The target is a PepSY-like domain-containing protein from Lewinellaceae. Its binding site is a surface of strands and adjoining loops, where many acidic side chains lie among hydrophobic ones. The binder is a helical minibinder of 76 residues. All structures and binding effects described here are predictions, and none has been measured.

Target sequence: MHKLLILSLSLFAFLACTPRQAVAQDSVPAAVEQRFASLHPTAKKVAWETEANGYEAEYKLNGKEYSDTYSTSGELLETEQEIKKSQLPATVLATLKRDFAGYEIEEAARITYSDGRTVYETELEGEDEMAFDALFLEDGTFVERVALDEKDED

Starting binder sequence: NEEARRGIEEIKEAMRRAAEDPSLYPDVFRMMRDLYQEIKAQGLEEEMEEVRQLARQALRAFVRARFEEEQRQAQQ

The binder's third helix lies across the target's strands, its second helix meets the stretch from target Val146 to Asp149, and its first touches the loop at target Ala52 and Asn53. Edits always refer to the binder, and each is made on the best design so far.

We begin with E50D and L59I, both in the third helix. Binder Glu50 has no steady contact with the target, while Leu59 rests against target Asp133, Leu135, Glu144, Arg145 and Val146. This variant is one to drop, as it is predicted to bind far worse. Ile59 no longer reaches target Asp133 or Leu135, the binder shifts, and Asp50 still makes no steady contact. Isoleucine branches close to the backbone and may fit less well, although the paired edit could contribute.

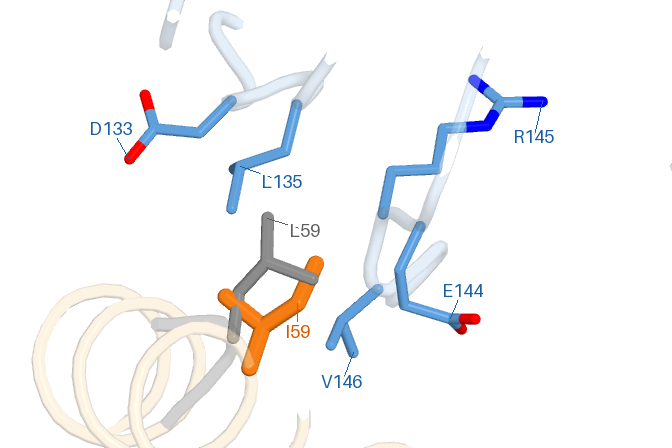
L59I beside target Asp133, Leu135, Glu144, Arg145 and Val146, with the old side chain gray, the new one orange and target residues blue. Only one of the repeated predictions is pictured each time, with dashes for its possible hydrogen bonds; the discussion ignores those that don't recur across predictions.

The next design combines R16Q and E49H. Binder Arg16, in the first helix, touches target Ala52, and binder Glu49, in the third, touches target Ile6. The pair is worth a look because it leaves predicted binding about the same. Gln16 hydrogen bonds to the backbone of target Ala52, His49 has no steady partner, and binder Arg52 gains a salt bridge to target Glu123. Gains and losses may cancel, and the starting design stays.

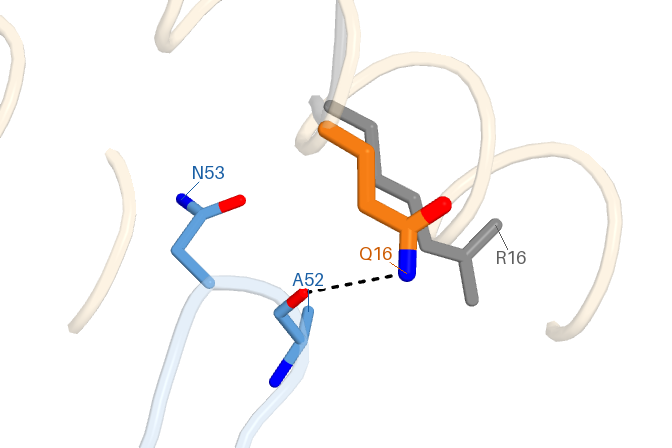
R16Q with target Ala52 and Asn53.

Now take R60V. Binder Arg60, midway along the third helix, forms salt bridges with target Glu51, Glu56, Glu78 and Glu80, lies against Ile111 and has a backbone hydrogen bond with Tyr113. Note that this edit greatly weakens predicted affinity. The variant finds no reliable placement on the target. A short, uncharged valine presumably leaves the cluster of carboxylates without its positive partner.

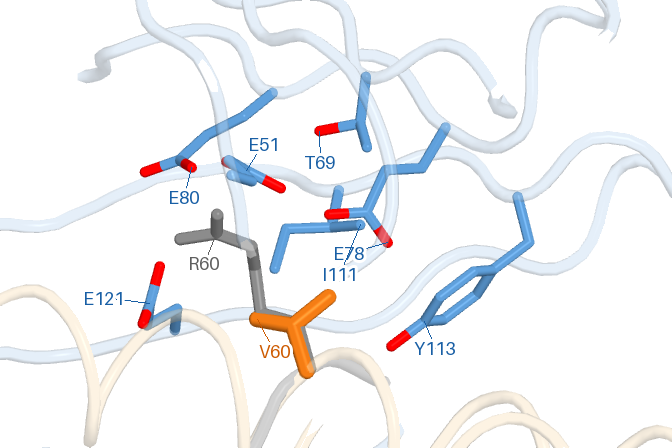
R60V laid onto the earlier pose, with target Glu51, Glu78, Glu80, Ile111, Tyr113 and Glu121.

L59Y changes the binder leucine that sits between target Leu135 and Val146. With this edit, the binder's modelled hold loosens greatly, and its position on the target becomes uncertain. Tyrosine is probably too bulky here. Taken with the isoleucine design, this suggests a space that selects for shape as well as hydrophobicity.

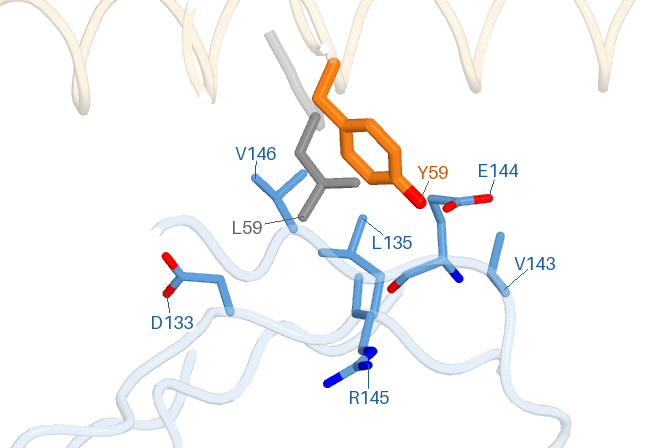
L59Y laid onto the earlier pose, among target Asp133, Leu135 and Val143 to Val146.

Consider F29I with R64Q. Binder Phe29, in the second helix, touches target Val146. Binder Arg64, in the third, lies along target Leu77 and Tyr113 and pairs with Glu78. These edits make the binder bind far worse in prediction, with no dependable bound arrangement. Losing either the aromatic ring or the long, charged side chain could be responsible.

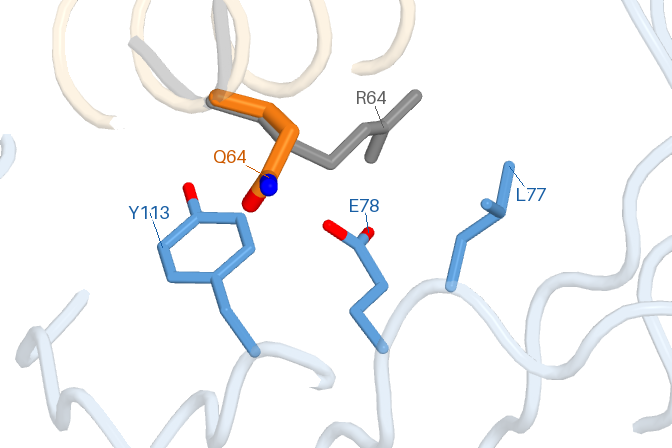
R64Q laid onto the earlier pose, with target Leu77, Glu78 and Tyr113.

Another design joins L59Y to V63W. Binder Leu59 meets target Leu135 and Val146, and Val63, one helical turn along, meets target Tyr113, Leu135 and Val143. The variant is predicted to bind far worse and is dropped. Again no convincing complex emerges, perhaps because large rings crowd the helix off the strands. L59Y alone already has this effect, so we learn little about Trp63.

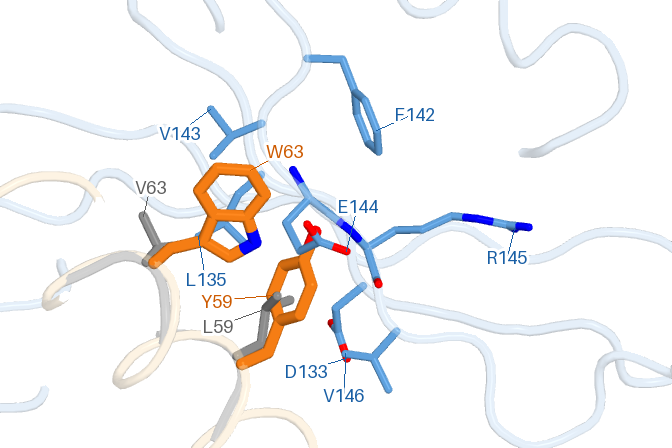
L59Y and V63W laid onto the earlier pose, with target Asp133, Leu135 and Phe142 to Val146.

F62H and Q71D lie in the later part of the third helix. Binder Phe62 rests on target Glu144, and Gln71 only grazes target Asp115 and Arg117. The pair deserves a look because it improves predicted binding, and it becomes the best design so far. His62 adds a hydrogen bond to target Glu144. Asp71 forms a salt bridge with target Arg117, though it also approaches the like charge of Asp115, and binder Arg60 loses its bridge to target Glu51. Either new polar pairing may explain the gain.

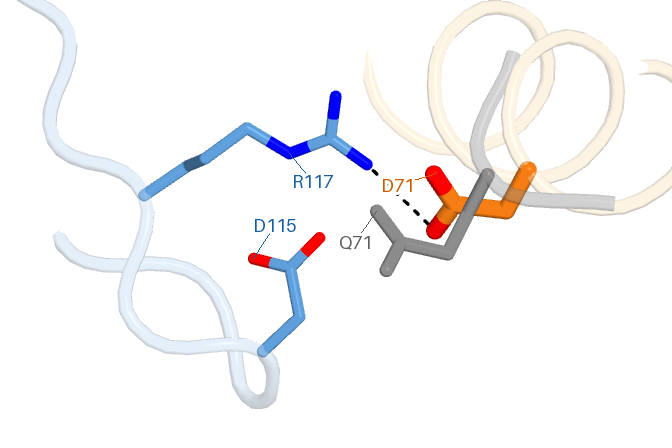
Q71D with target Asp115 and Arg117.

On this new background come M15I and R64N. Binder Met15, in the first helix, touches target Ala52 and has a backbone hydrogen bond with Asn53, while binder Arg64 lies on target Leu77 and Tyr113. Here predicted affinity falls sharply, so neither edit is kept. Ile15 has no steady contact and Asn64 reaches only target Tyr113. The binder shifts, and its Arg66 loses a hydrogen bond to the backbone of target Val143. Both replacements may simply be too short.

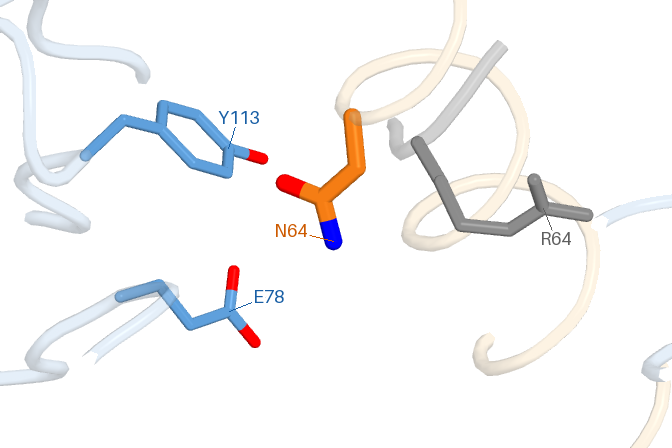
R64N with target Glu78 and Tyr113, the old binder laid onto the new pose.

Next are I39L and Q53K. Binder Ile39, in the second helix, has no steady target contact, and Gln53, in the third, just brushes target Ser10. With these edits the modelled hold tightens, and both are carried forward. Lys53 forms a salt bridge with target Glu49, while Leu39 still has no steady partner. A positive charge beside an acidic strand is the likelier explanation, but an effect of Leu39 within the binder cannot be excluded.

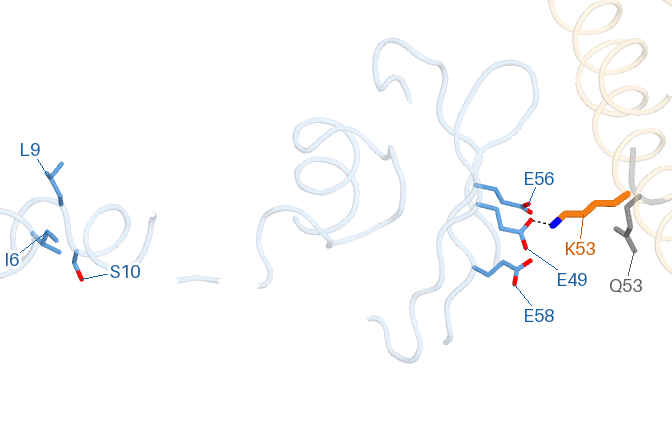
Q53K with target Ser10, Glu49, Glu56 and Glu58.

The following design carries Q37K and A55V. Binder Gln37, in the second helix, hydrogen bonds to the backbone of target Glu150, and Ala55, in the third, sits against target Val146 and Leu148. The edits make the binder bind worse in prediction and are set aside. Lys37 makes no steady contact. Val55 keeps alanine's partners, but binder Arg52 comes away from target Leu148. The cost may lie in the lost hydrogen bond or in extra bulk at a close contact.

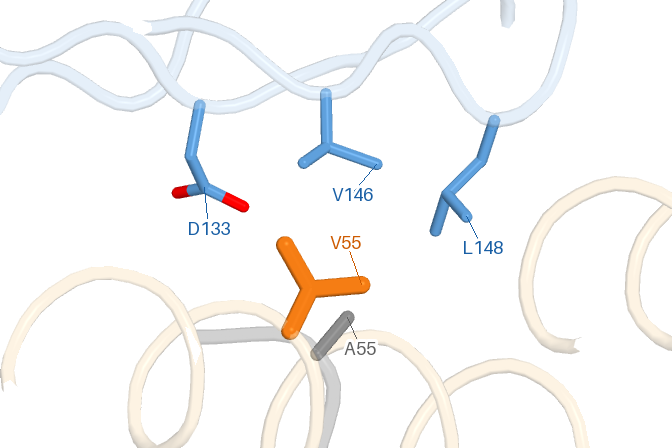
A55V with target Asp133, Val146 and Leu148.

Now consider M32L and H62K. Binder Met32, in the second helix, scarcely reaches target Leu148, and His62 lies against target Glu144 and hydrogen bonds to it. This variant is expected to bind worse, so it is dropped. Leu32 remains marginal and Lys62 forms a salt bridge with target Glu144, but binder Leu59 loses touch with target Asp133 and Arg145. A new charge pair evidently need not help, perhaps because nearby packing suffers.

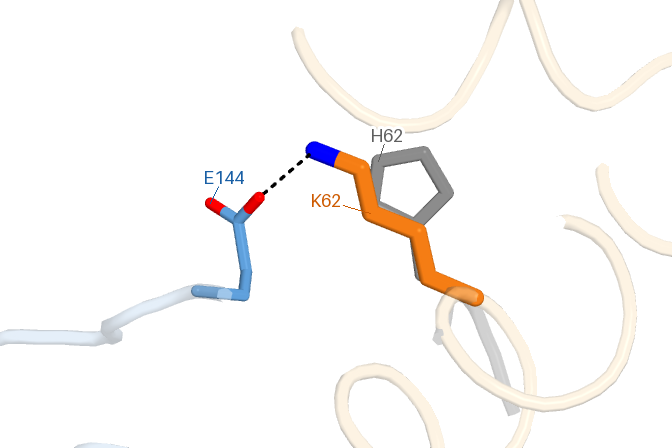
H62K with target Glu144.

R33Y comes with Q57R. Binder Arg33, in the second helix, lies on target Ala147 and Leu148 and pairs with Asp152, while Gln57, in the third, touches target Glu51. The pair merits a look because predicted binding hardly moves. Arg57 forms salt bridges with target Glu49, Glu51 and Glu56, whereas Tyr33 keeps only Leu148. One edit may offset the other, and neither is adopted.

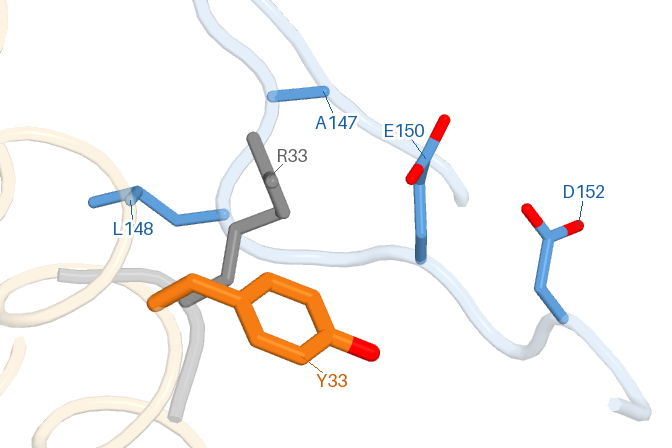
R33Y with target Ala147, Leu148, Glu150 and Asp152.

R16Y is made alone. In the best design so far, binder Arg16 both touches target Ala52 and hydrogen bonds to its backbone. Note that the edit weakens predicted affinity, and it is not kept. Tyr16 retains the touch without the hydrogen bond, and binder Lys12 loses contact with the same alanine. Since glutamine made that bond in a design that held level, this loop may prefer a flexible hydrogen bond donor.

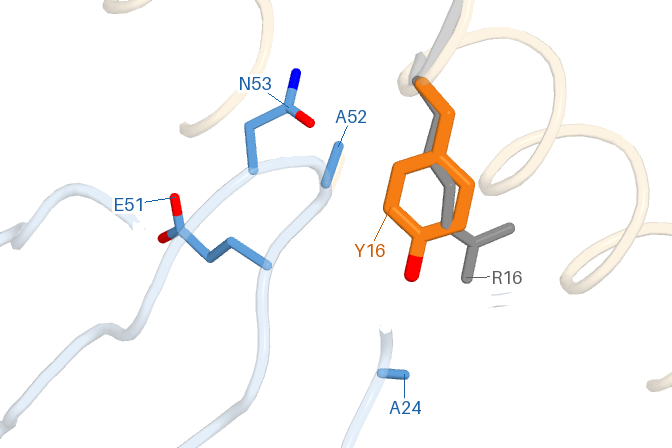
R16Y with target Glu51, Ala52 and Asn53, the old binder laid onto the new pose.

R16E and R66L act at opposite ends of the interface. Binder Arg16 engages target Ala52, and Arg66, in the third helix, hydrogen bonds to the backbone of target Val143 and pairs with Glu144. With these edits the computed hold loosens greatly. Glu16 only skims target Ala52, and Leu66 has no steady contact. Neither side chain can donate a hydrogen bond, and the binder loses positive charge against an acidic target, so both may contribute.

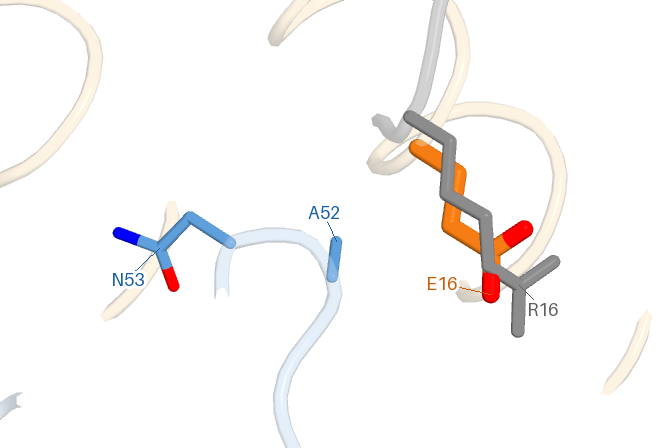
R16E with target Ala52 and Asn53.

Take R64M with R66Y. Binder Arg64 lies on target Leu77 and Tyr113 and pairs with Glu78, while binder Arg66 engages target Val143 and Glu144. The edits make the binder bind far worse in prediction and are discarded. Met64 preserves the packing but not the salt bridge, and Tyr66 finds no steady partner. Hydrophobic contact alone seems unable to replace this pair of arginines, though their separate shares are unknown.

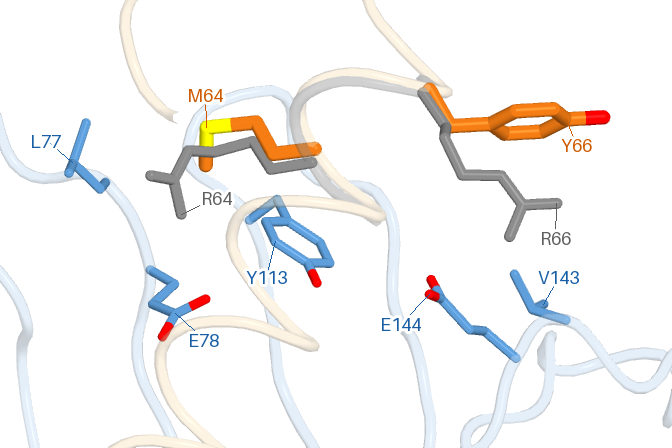
R64M and R66Y with target Leu77, Glu78, Tyr113, Val143 and Glu144.

In F67W, the edited residue is binder Phe67, which sits late in the third helix among target Tyr113, Arg117, Val119 and Leu137. The variant is a keeper, predicted to bind better. Trp67 has the same partners, and its larger ring probably covers them more fully. Elsewhere, binder Arg52 gains a salt bridge to target Asp133 and Gln37 a hydrogen bond to the backbone of target Leu148, while binder Val63 loses contact with target Tyr113.

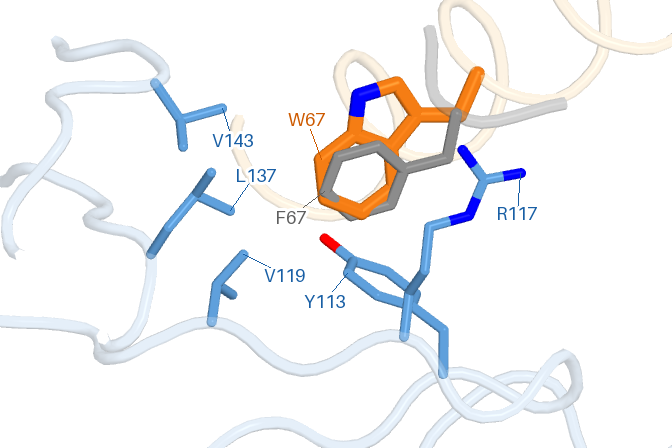
F67W with target Tyr113, Arg117, Val119, Leu137 and Val143.

This last design is the best overall. It carries I39L, Q53K, F62H, F67W and Q71D, has a confidently modelled interface, and is predicted to bind far better than the start.

Final binder sequence: NEEARRGIEEIKEAMRRAAEDPSLYPDVFRMMRDLYQELKAQGLEEEMEEVRKLARQALRAHVRARWEEEDRQAQQ

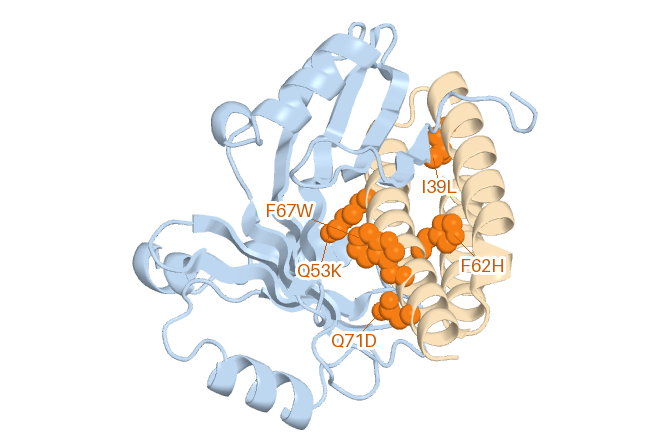
The final complex, with the target pale blue, the binder pale orange and side chains that differ from the start as orange spheres.

For this target, the predictions favor a helix with well-fitted hydrophobic side chains flanked by positive charges. The clearest preferences, from single edits, are for binder Arg60 among target Glu78, Glu80 and Glu121, Leu59 beside target Leu135 and Val146, Trp67 against target Tyr113, Val119 and Leu137, and arginine over tyrosine at position 16, beside target Ala52.

Paired edits give less certain support to binder Arg64 and Arg66, facing target Glu78 and Glu144, and to Lys53, His62 and Asp71, facing target Glu49, Glu144 and Arg117 respectively. They also suggest keeping binder Ala55 small and Gln37 available to the target's backbone. The predictions argue against a bulky or beta-branched residue at binder position 59, against removing the third helix's arginines at 60, 64 and 66, and against assuming that every added salt bridge strengthens binding.